# Minibinder variants against the MAE-28990/MAE-18760-like HEPN domain-containing protein

The target is the MAE-28990/MAE-18760-like HEPN domain-containing protein from Gammaproteobacteria.

Target sequence: MNQEAFLLKVSKALSGCQMVEMELKIYLGMSCDLVRKRLGERLPFNLDASNFENMALERLIHTFKQFNNNAELQKKLVAFKNERNFLAHNAISNCTDRHNGFQEWDALKLDDRLQQLEQVSAELFREIHAESGKFMGYLYFEDAINNS

Starting binder: GKQQKFEEMKQYLRDMKQAMKDAGITSKEQIKKQKRFVGAELLFFIYRQEPSGDQIAELFDLHDAL

Structure prediction before any mutation:
Amino acid sequence: MNQEAFLLKVSKALSGCQMVEMELKIYLGMSCDLVRKRLGERLPFNLDASNFENMALERLIHTFKQFNNNAELQKKLVAFKNERNFLAHNAISNCTDRHNGFQEWDALKLDDRLQQLEQVSAELFREIHAESGKFMGYLYFEDAINNS
Amino acid sequence: GKQQKFEEMKQYLRDMKQAMKDAGITSKEQIKKQKRFVGAELLFFIYRQEPSGDQIAELFDLHDAL
Repeated sequence: MNQEAFLLKVSKALSGCQMVEMELKIYLGMSCDLVRKRLGERLPFNLDASNFENMALERLIHTFKQFNNNAELQKKLVAFKNERNFLAHNAISNCTDRHNGFQEWDALKLDDRLQQLEQVSAELFREIHAESGKFMGYLYFEDAINNS
Repeated sequence: GKQQKFEEMKQYLRDMKQAMKDAGITSKEQIKKQKRFVGAELLFFIYRQEPSGDQIAELFDLHDAL
């Protein structure tokens, strides 16, 4: 795998990771809005989407666990974060090594994991977006909220 | 194909605009949050489907109109 192909694959995987981070922020903002709506005037609740904008992925997942009871999704998010951290570190090191240059063998070792990270990020995006959509219904589309 | 998914994305944006109107969402804050939720779906579509530059511009025009 040449450097250009490797960089493209890294960029796609990391872009997918950024989509998951964005969706977590949306989920958390809506969660706070729902809490505020239910509390009404009984207690001021000042957390909102702005509180999550600068959070790193690890903090976003930790906070997500506090507003979510989908244990399977939570475990997937933790494994995803660990894999993203490993691959981002190792991929960047291979592209910026000023002494040895780009190593095609090391890039080949990461190829399948980068592709899997991208696929997992797409799956997680869809799962989190669906959870956020339920809050959209509760907050703004009462007629669209139907119990099964 | 790619053209069908593009047409479906356009319809999603039109449907969301109508749903927001039907729900009576008029506050600036609520509109901003709805646009962010819908915008995430749009950005994900662009990321996965890689539409043309002309298609991207059309989709952003529909999103801006929310």

Every structure and every effect on binding described here is a computed prediction, not a measurement.

## 1. p.Tyr47Arg

In the binder's second helix, p.Tyr47Arg is predicted to diminish binding sharply. The tyrosine lies against target Lys12, Ser15 and Gly16, and hydrogen-bonds to Glu118 and the Lys12 backbone. With arginine, the binder cannot be placed reliably, perhaps because a flexible, charged chain replaces a flat ring poorly. The starting design remains the incumbent.

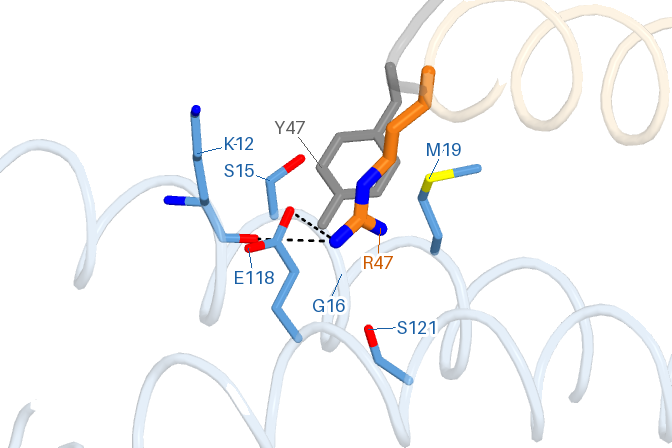
Binder p.Tyr47Arg, old side chain gray and new orange, with target residues including Lys12, Gly16 and Glu118 in blue. Only one of the repeated predictions is pictured each time, with dashes for its possible hydrogen bonds; some don't hold up in repeat predictions, and the text doesn't count them.

## 2. p.Gln30Phe

Predicted affinity falls steeply with p.Gln30Phe, near the other end of that helix. Glutamine rests against target Tyr140, whereas the variant has no dependable bound structure. Two rings might stack in principle, but this spot may lack the room.

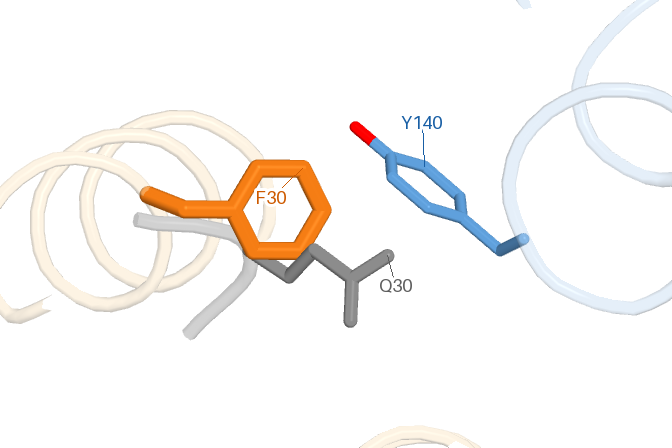
Binder p.Gln30Phe beside target Tyr140.

## 3. p.Phe37Ile

The mid-helix substitution p.Phe37Ile makes a far poorer predicted binder. Phenylalanine spans target Met30, His129, Ser132, Gly133 and Met136. The shorter, branched isoleucine may cover that patch badly, though without a trustworthy pose this is conjecture.

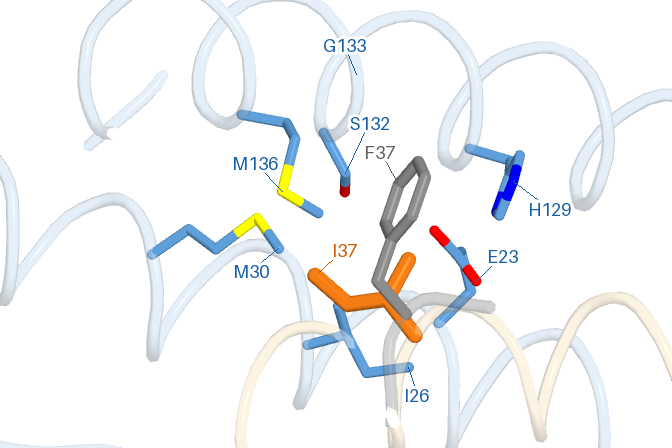
Binder p.Phe37Ile, overlaid on the earlier pose, near target Met30, His129 and Met136.

## 4. p.Tyr47Trp

With p.Tyr47Trp, predicted affinity rises sharply, giving a new incumbent. Tryptophan keeps the contacts with target Lys12, Ser15 and Gly16, trades the Glu118 hydrogen bond for packing against Glu118 and Ala122, and adds a backbone hydrogen bond to Lys12. The broader indole probably bridges these helical surfaces better. Elsewhere, binder Arg48 gains a hydrogen bond to target Gln119, while binder Ile25 leaves target Tyr140.

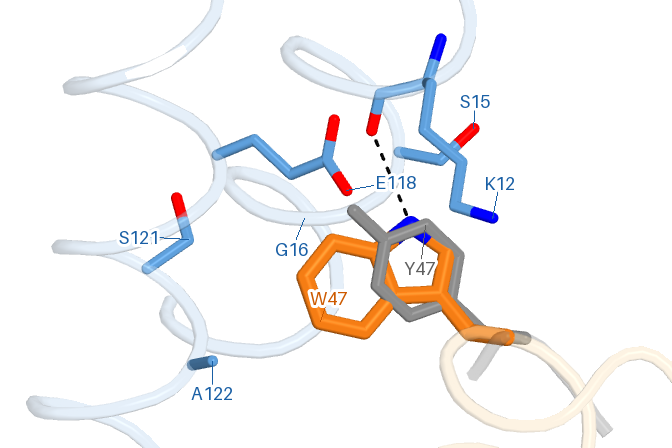
Binder p.Tyr47Trp among target Lys12, Ser15, Gly16, Glu118 and Ala122.

## 5. p.Phe44Glu

One turn back along the helix, p.Phe44Glu decreases predicted affinity. Phenylalanine sits among target Met19, Ala122, Phe125 and Arg126. Glutamate still reaches Met19 and Phe125 and forms a salt bridge with Arg126, but loses Ala122. The ion pair apparently cannot repay the cost of putting a charge in a largely nonpolar site.

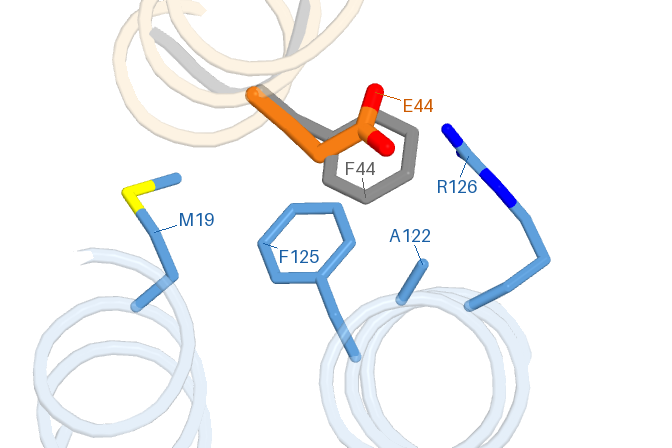
Binder p.Phe44Glu with target Met19, Ala122, Phe125 and Arg126.

## 6. p.Phe44His

The p.Phe44His variant is also a poorer predicted binder than the incumbent. Histidine touches target Met19 and Phe125 and hydrogen-bonds to Arg126, but Ala122 is again uncovered, and binder Gln34 loses contact with target Phe141. A smaller, polar ring seems an inadequate replacement.

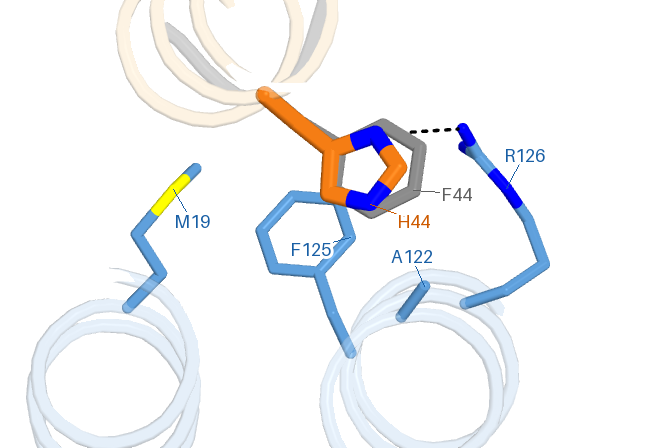
Binder p.Phe44His amid target Met19, Ala122, Phe125 and Arg126.

## 7. p.Phe37Val

Predicted affinity hardly moves with p.Phe37Val, so phenylalanine stays. In place of the ring's broad packing, valine only grazes target Ile26, Met30 and Met136. Binder Trp47 picks up target Met19, while binder Gln34 loses target Met136. The contacts do not explain why valine is tolerated when isoleucine is not, although only the valine variant has Trp47 to support it.

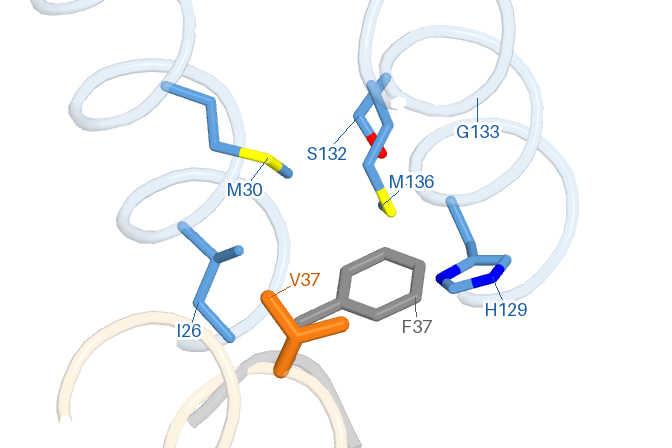
Binder p.Phe37Val near target Ile26, Met30, His129 and Met136.

## 8. p.Phe44Leu

The substitution p.Phe44Leu is predicted to diminish binding severely, leaving no reliable complex to inspect. Hydrophobicity alone seems insufficient between target Met19 and Phe125. Leucine offers neither phenylalanine's flat face nor the polar link to target Arg126 that may partly compensate in the glutamate and histidine variants.

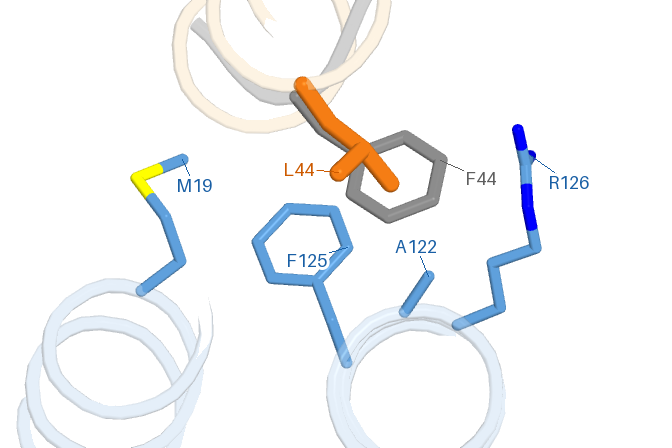
Binder p.Phe44Leu alongside target Met19, Ala122, Phe125 and Arg126.

## 9. p.Arg36Glu

Reversing a charge on the second helix with p.Arg36Glu leaves predicted binding about level, and the incumbent stands. Arginine leans on target Ile26 and pairs with Glu53; glutamate merely brushes Ile26. That salt bridge appears dispensable, as solvent-exposed ones often are.

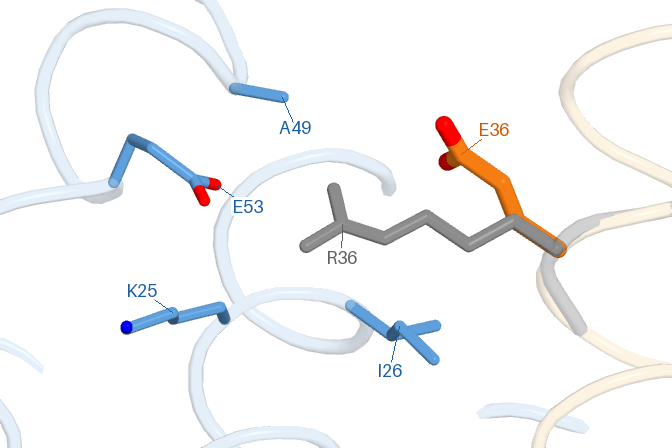
Binder p.Arg36Glu near target Lys25, Ile26, Ala49 and Glu53.

## 10. p.Ala40Met

A turn further on, p.Ala40Met gives a comparable predicted binder and is not kept. Alanine touches target Phe125, and methionine extends to Met22 and Ile26 too. Binder Trp47 meanwhile exchanges target Ser15 for Met19. The extra packing may just offset the cost of ordering a flexible side chain.

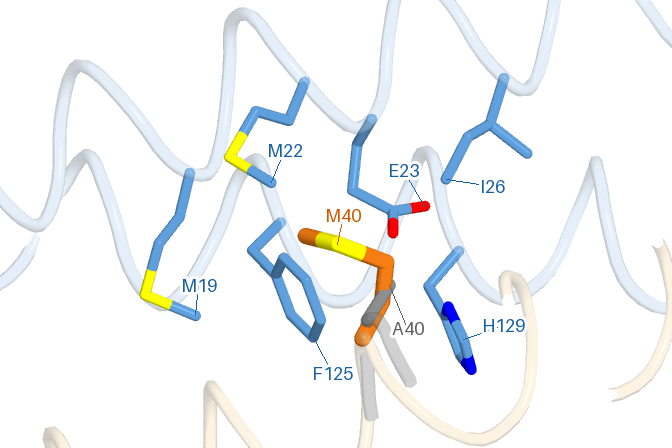
Binder p.Ala40Met with target Met22, Ile26 and Phe125.

## 11. p.Gln30Asp

The substitution p.Gln30Asp is predicted to boost binding and joins Trp47 in the incumbent. Aspartate preserves glutamine's packing against target Tyr140 and adds a hydrogen bond to it, while binder Ile25 regains contact with the same tyrosine. A shorter side chain may let this end of the binder settle more closely.

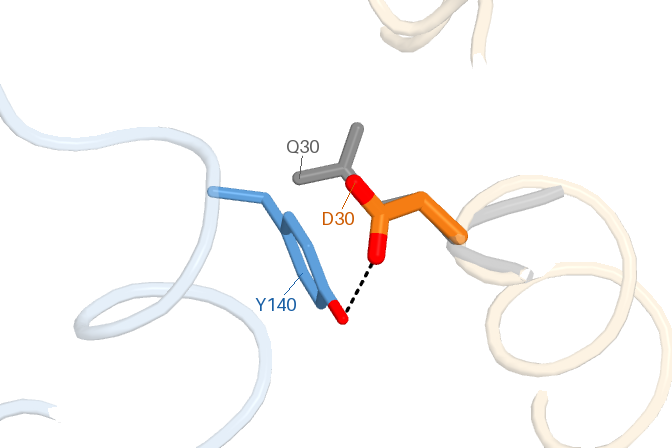
Binder p.Gln30Asp next to target Tyr140.

## 12. p.Gln34Ile

Predicted affinity increases with p.Gln34Ile, one turn along, and this variant becomes the incumbent. Glutamine contacts target Met136, Tyr140 and Phe141; isoleucine keeps the first two and probably suits these hydrophobic neighbors better than an amide.

Binder Met16, Ala40 and Glu41 gain packing against target Met136, Met22 and His129, respectively. Target Tyr140, however, loses its contact with binder Ile25 and its hydrogen bond to binder Asp30.

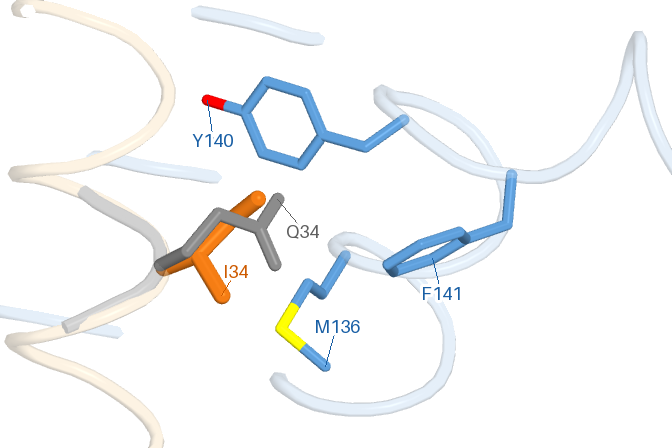
Binder p.Gln34Ile facing target Met136, Tyr140 and Phe141.

## 13. p.Glu41Lys

With p.Glu41Lys, also in the second helix, predicted affinity is essentially unchanged, so glutamate remains. It pairs with target Arg126 and hydrogen-bonds to His129, whereas lysine only skims Phe125 and His129. Binder Arg48 also ends up near the like-charged target Arg126. These changes look unfavorable, so the contacts do not account for the tolerance.

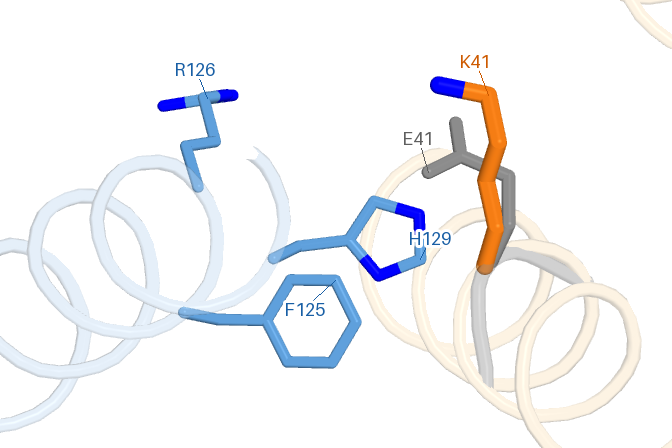
Binder p.Glu41Lys near target Phe125, Arg126 and His129.

## 14. p.Asp30Ala

The p.Asp30Ala variant is about as good a predicted binder as the incumbent, which keeps aspartate. Both side chains rest on target Tyr140. Binder Lys33 and Ile34 gain contacts with target Tyr140 and Phe141, respectively, while binder Met16 loses target Met136. Compactness may matter more here than the carboxylate.

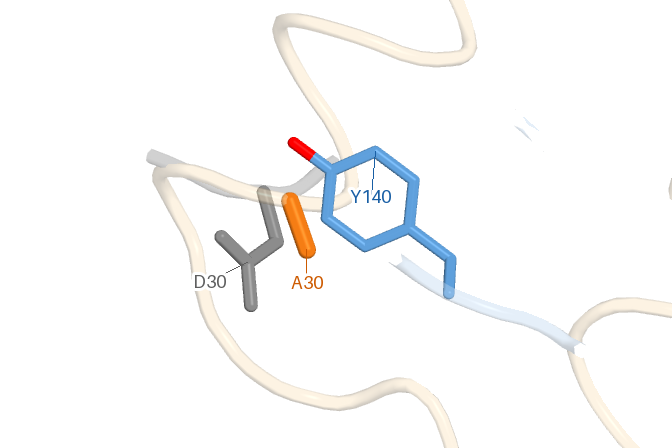
Binder p.Asp30Ala beside target Tyr140.

## 15. p.Arg48Val

At the end of the second helix, p.Arg48Val has little effect on predicted affinity and is not adopted. Arginine forms a salt bridge with target Glu118 and touches Ala122, while valine makes no lasting contact. Those interactions seem to contribute little overall.

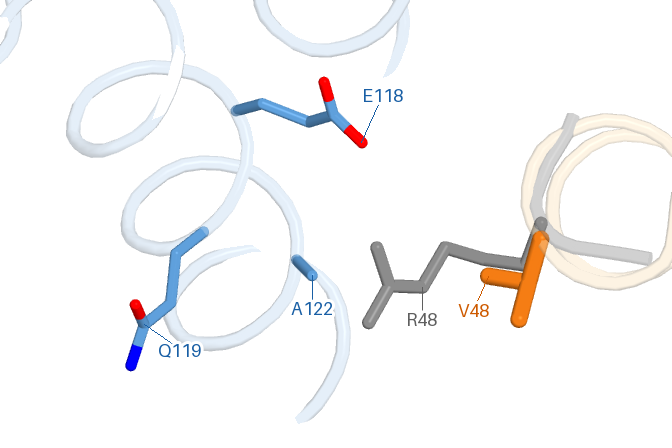
Binder p.Arg48Val with target Glu118, Gln119 and Ala122.

## 16. p.Arg36Lys

Predicted binding holds steady with p.Arg36Lys, and arginine stays. Lysine reproduces both the packing against target Ile26 and the salt bridge to Glu53, as befits another long, positive side chain.

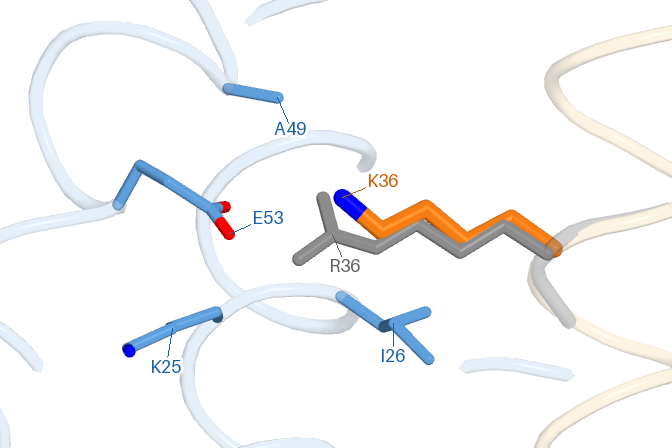
Binder p.Arg36Lys alongside target Ile26 and Glu53.

## 17. p.Arg48Thr

The substitution p.Arg48Thr leaves predicted affinity much the same, and the incumbent is retained. Threonine gives up arginine's contacts with target Glu118 and Ala122 without forming stable replacements, again suggesting a permissive position.

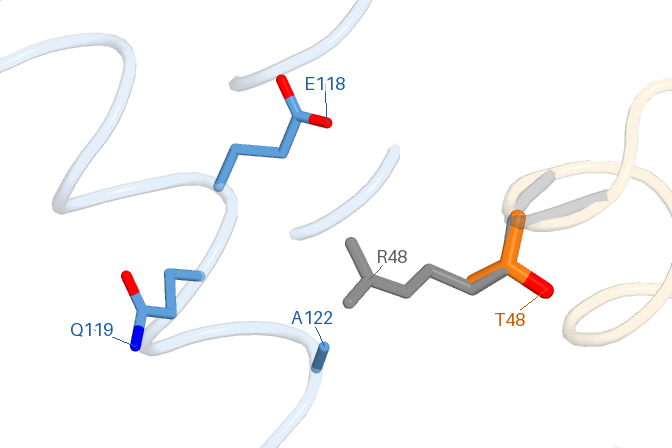
Binder p.Arg48Thr near target Glu118, Gln119 and Ala122.

## The final design and what the target favors

The best design carries p.Gln30Asp, p.Gln34Ile and p.Tyr47Trp. It is a far better predicted binder than the start, with a confidently modelled interface.

Final binder: GKQQKFEEMKQYLRDMKQAMKDAGITSKEDIKKIKRFVGAELLFFIWRQEPSGDQIAELFDLHDAL

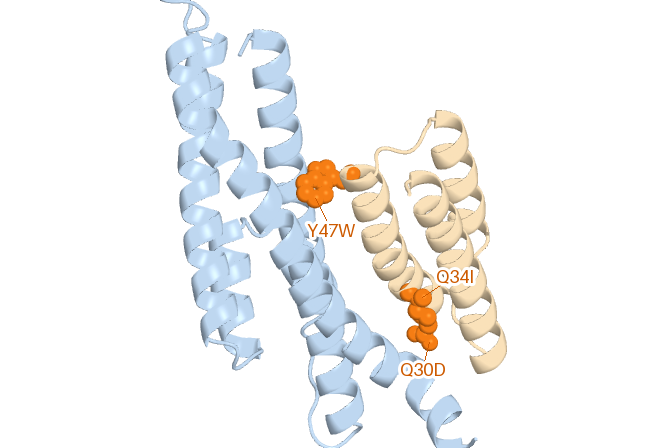
The final complex, target pale blue and binder pale orange, with side chains that differ from the start as orange spheres.

The predictions favor a binder helix with two aromatic anchors: tryptophan at 47, reaching from target Lys12 and Gly16 to Glu118 and Ala122, and phenylalanine at 44, against target Met19 and Phe125. Toward target Met136 and Tyr140, they favor nonpolar isoleucine at binder position 34 and a compact residue, aspartate or alanine, at 30. Binder Phe37 covers a broad patch, though valine is tolerated alongside Trp47.

The binder's salt bridges from positions 36, 41 and 48 each appear expendable, and methionine at 40 brings no predicted gain. The predictions argue against arginine at 47, phenylalanine at 30, and glutamate, histidine or especially leucine at 44. They also disfavor isoleucine at 37, at least when position 47 is tyrosine.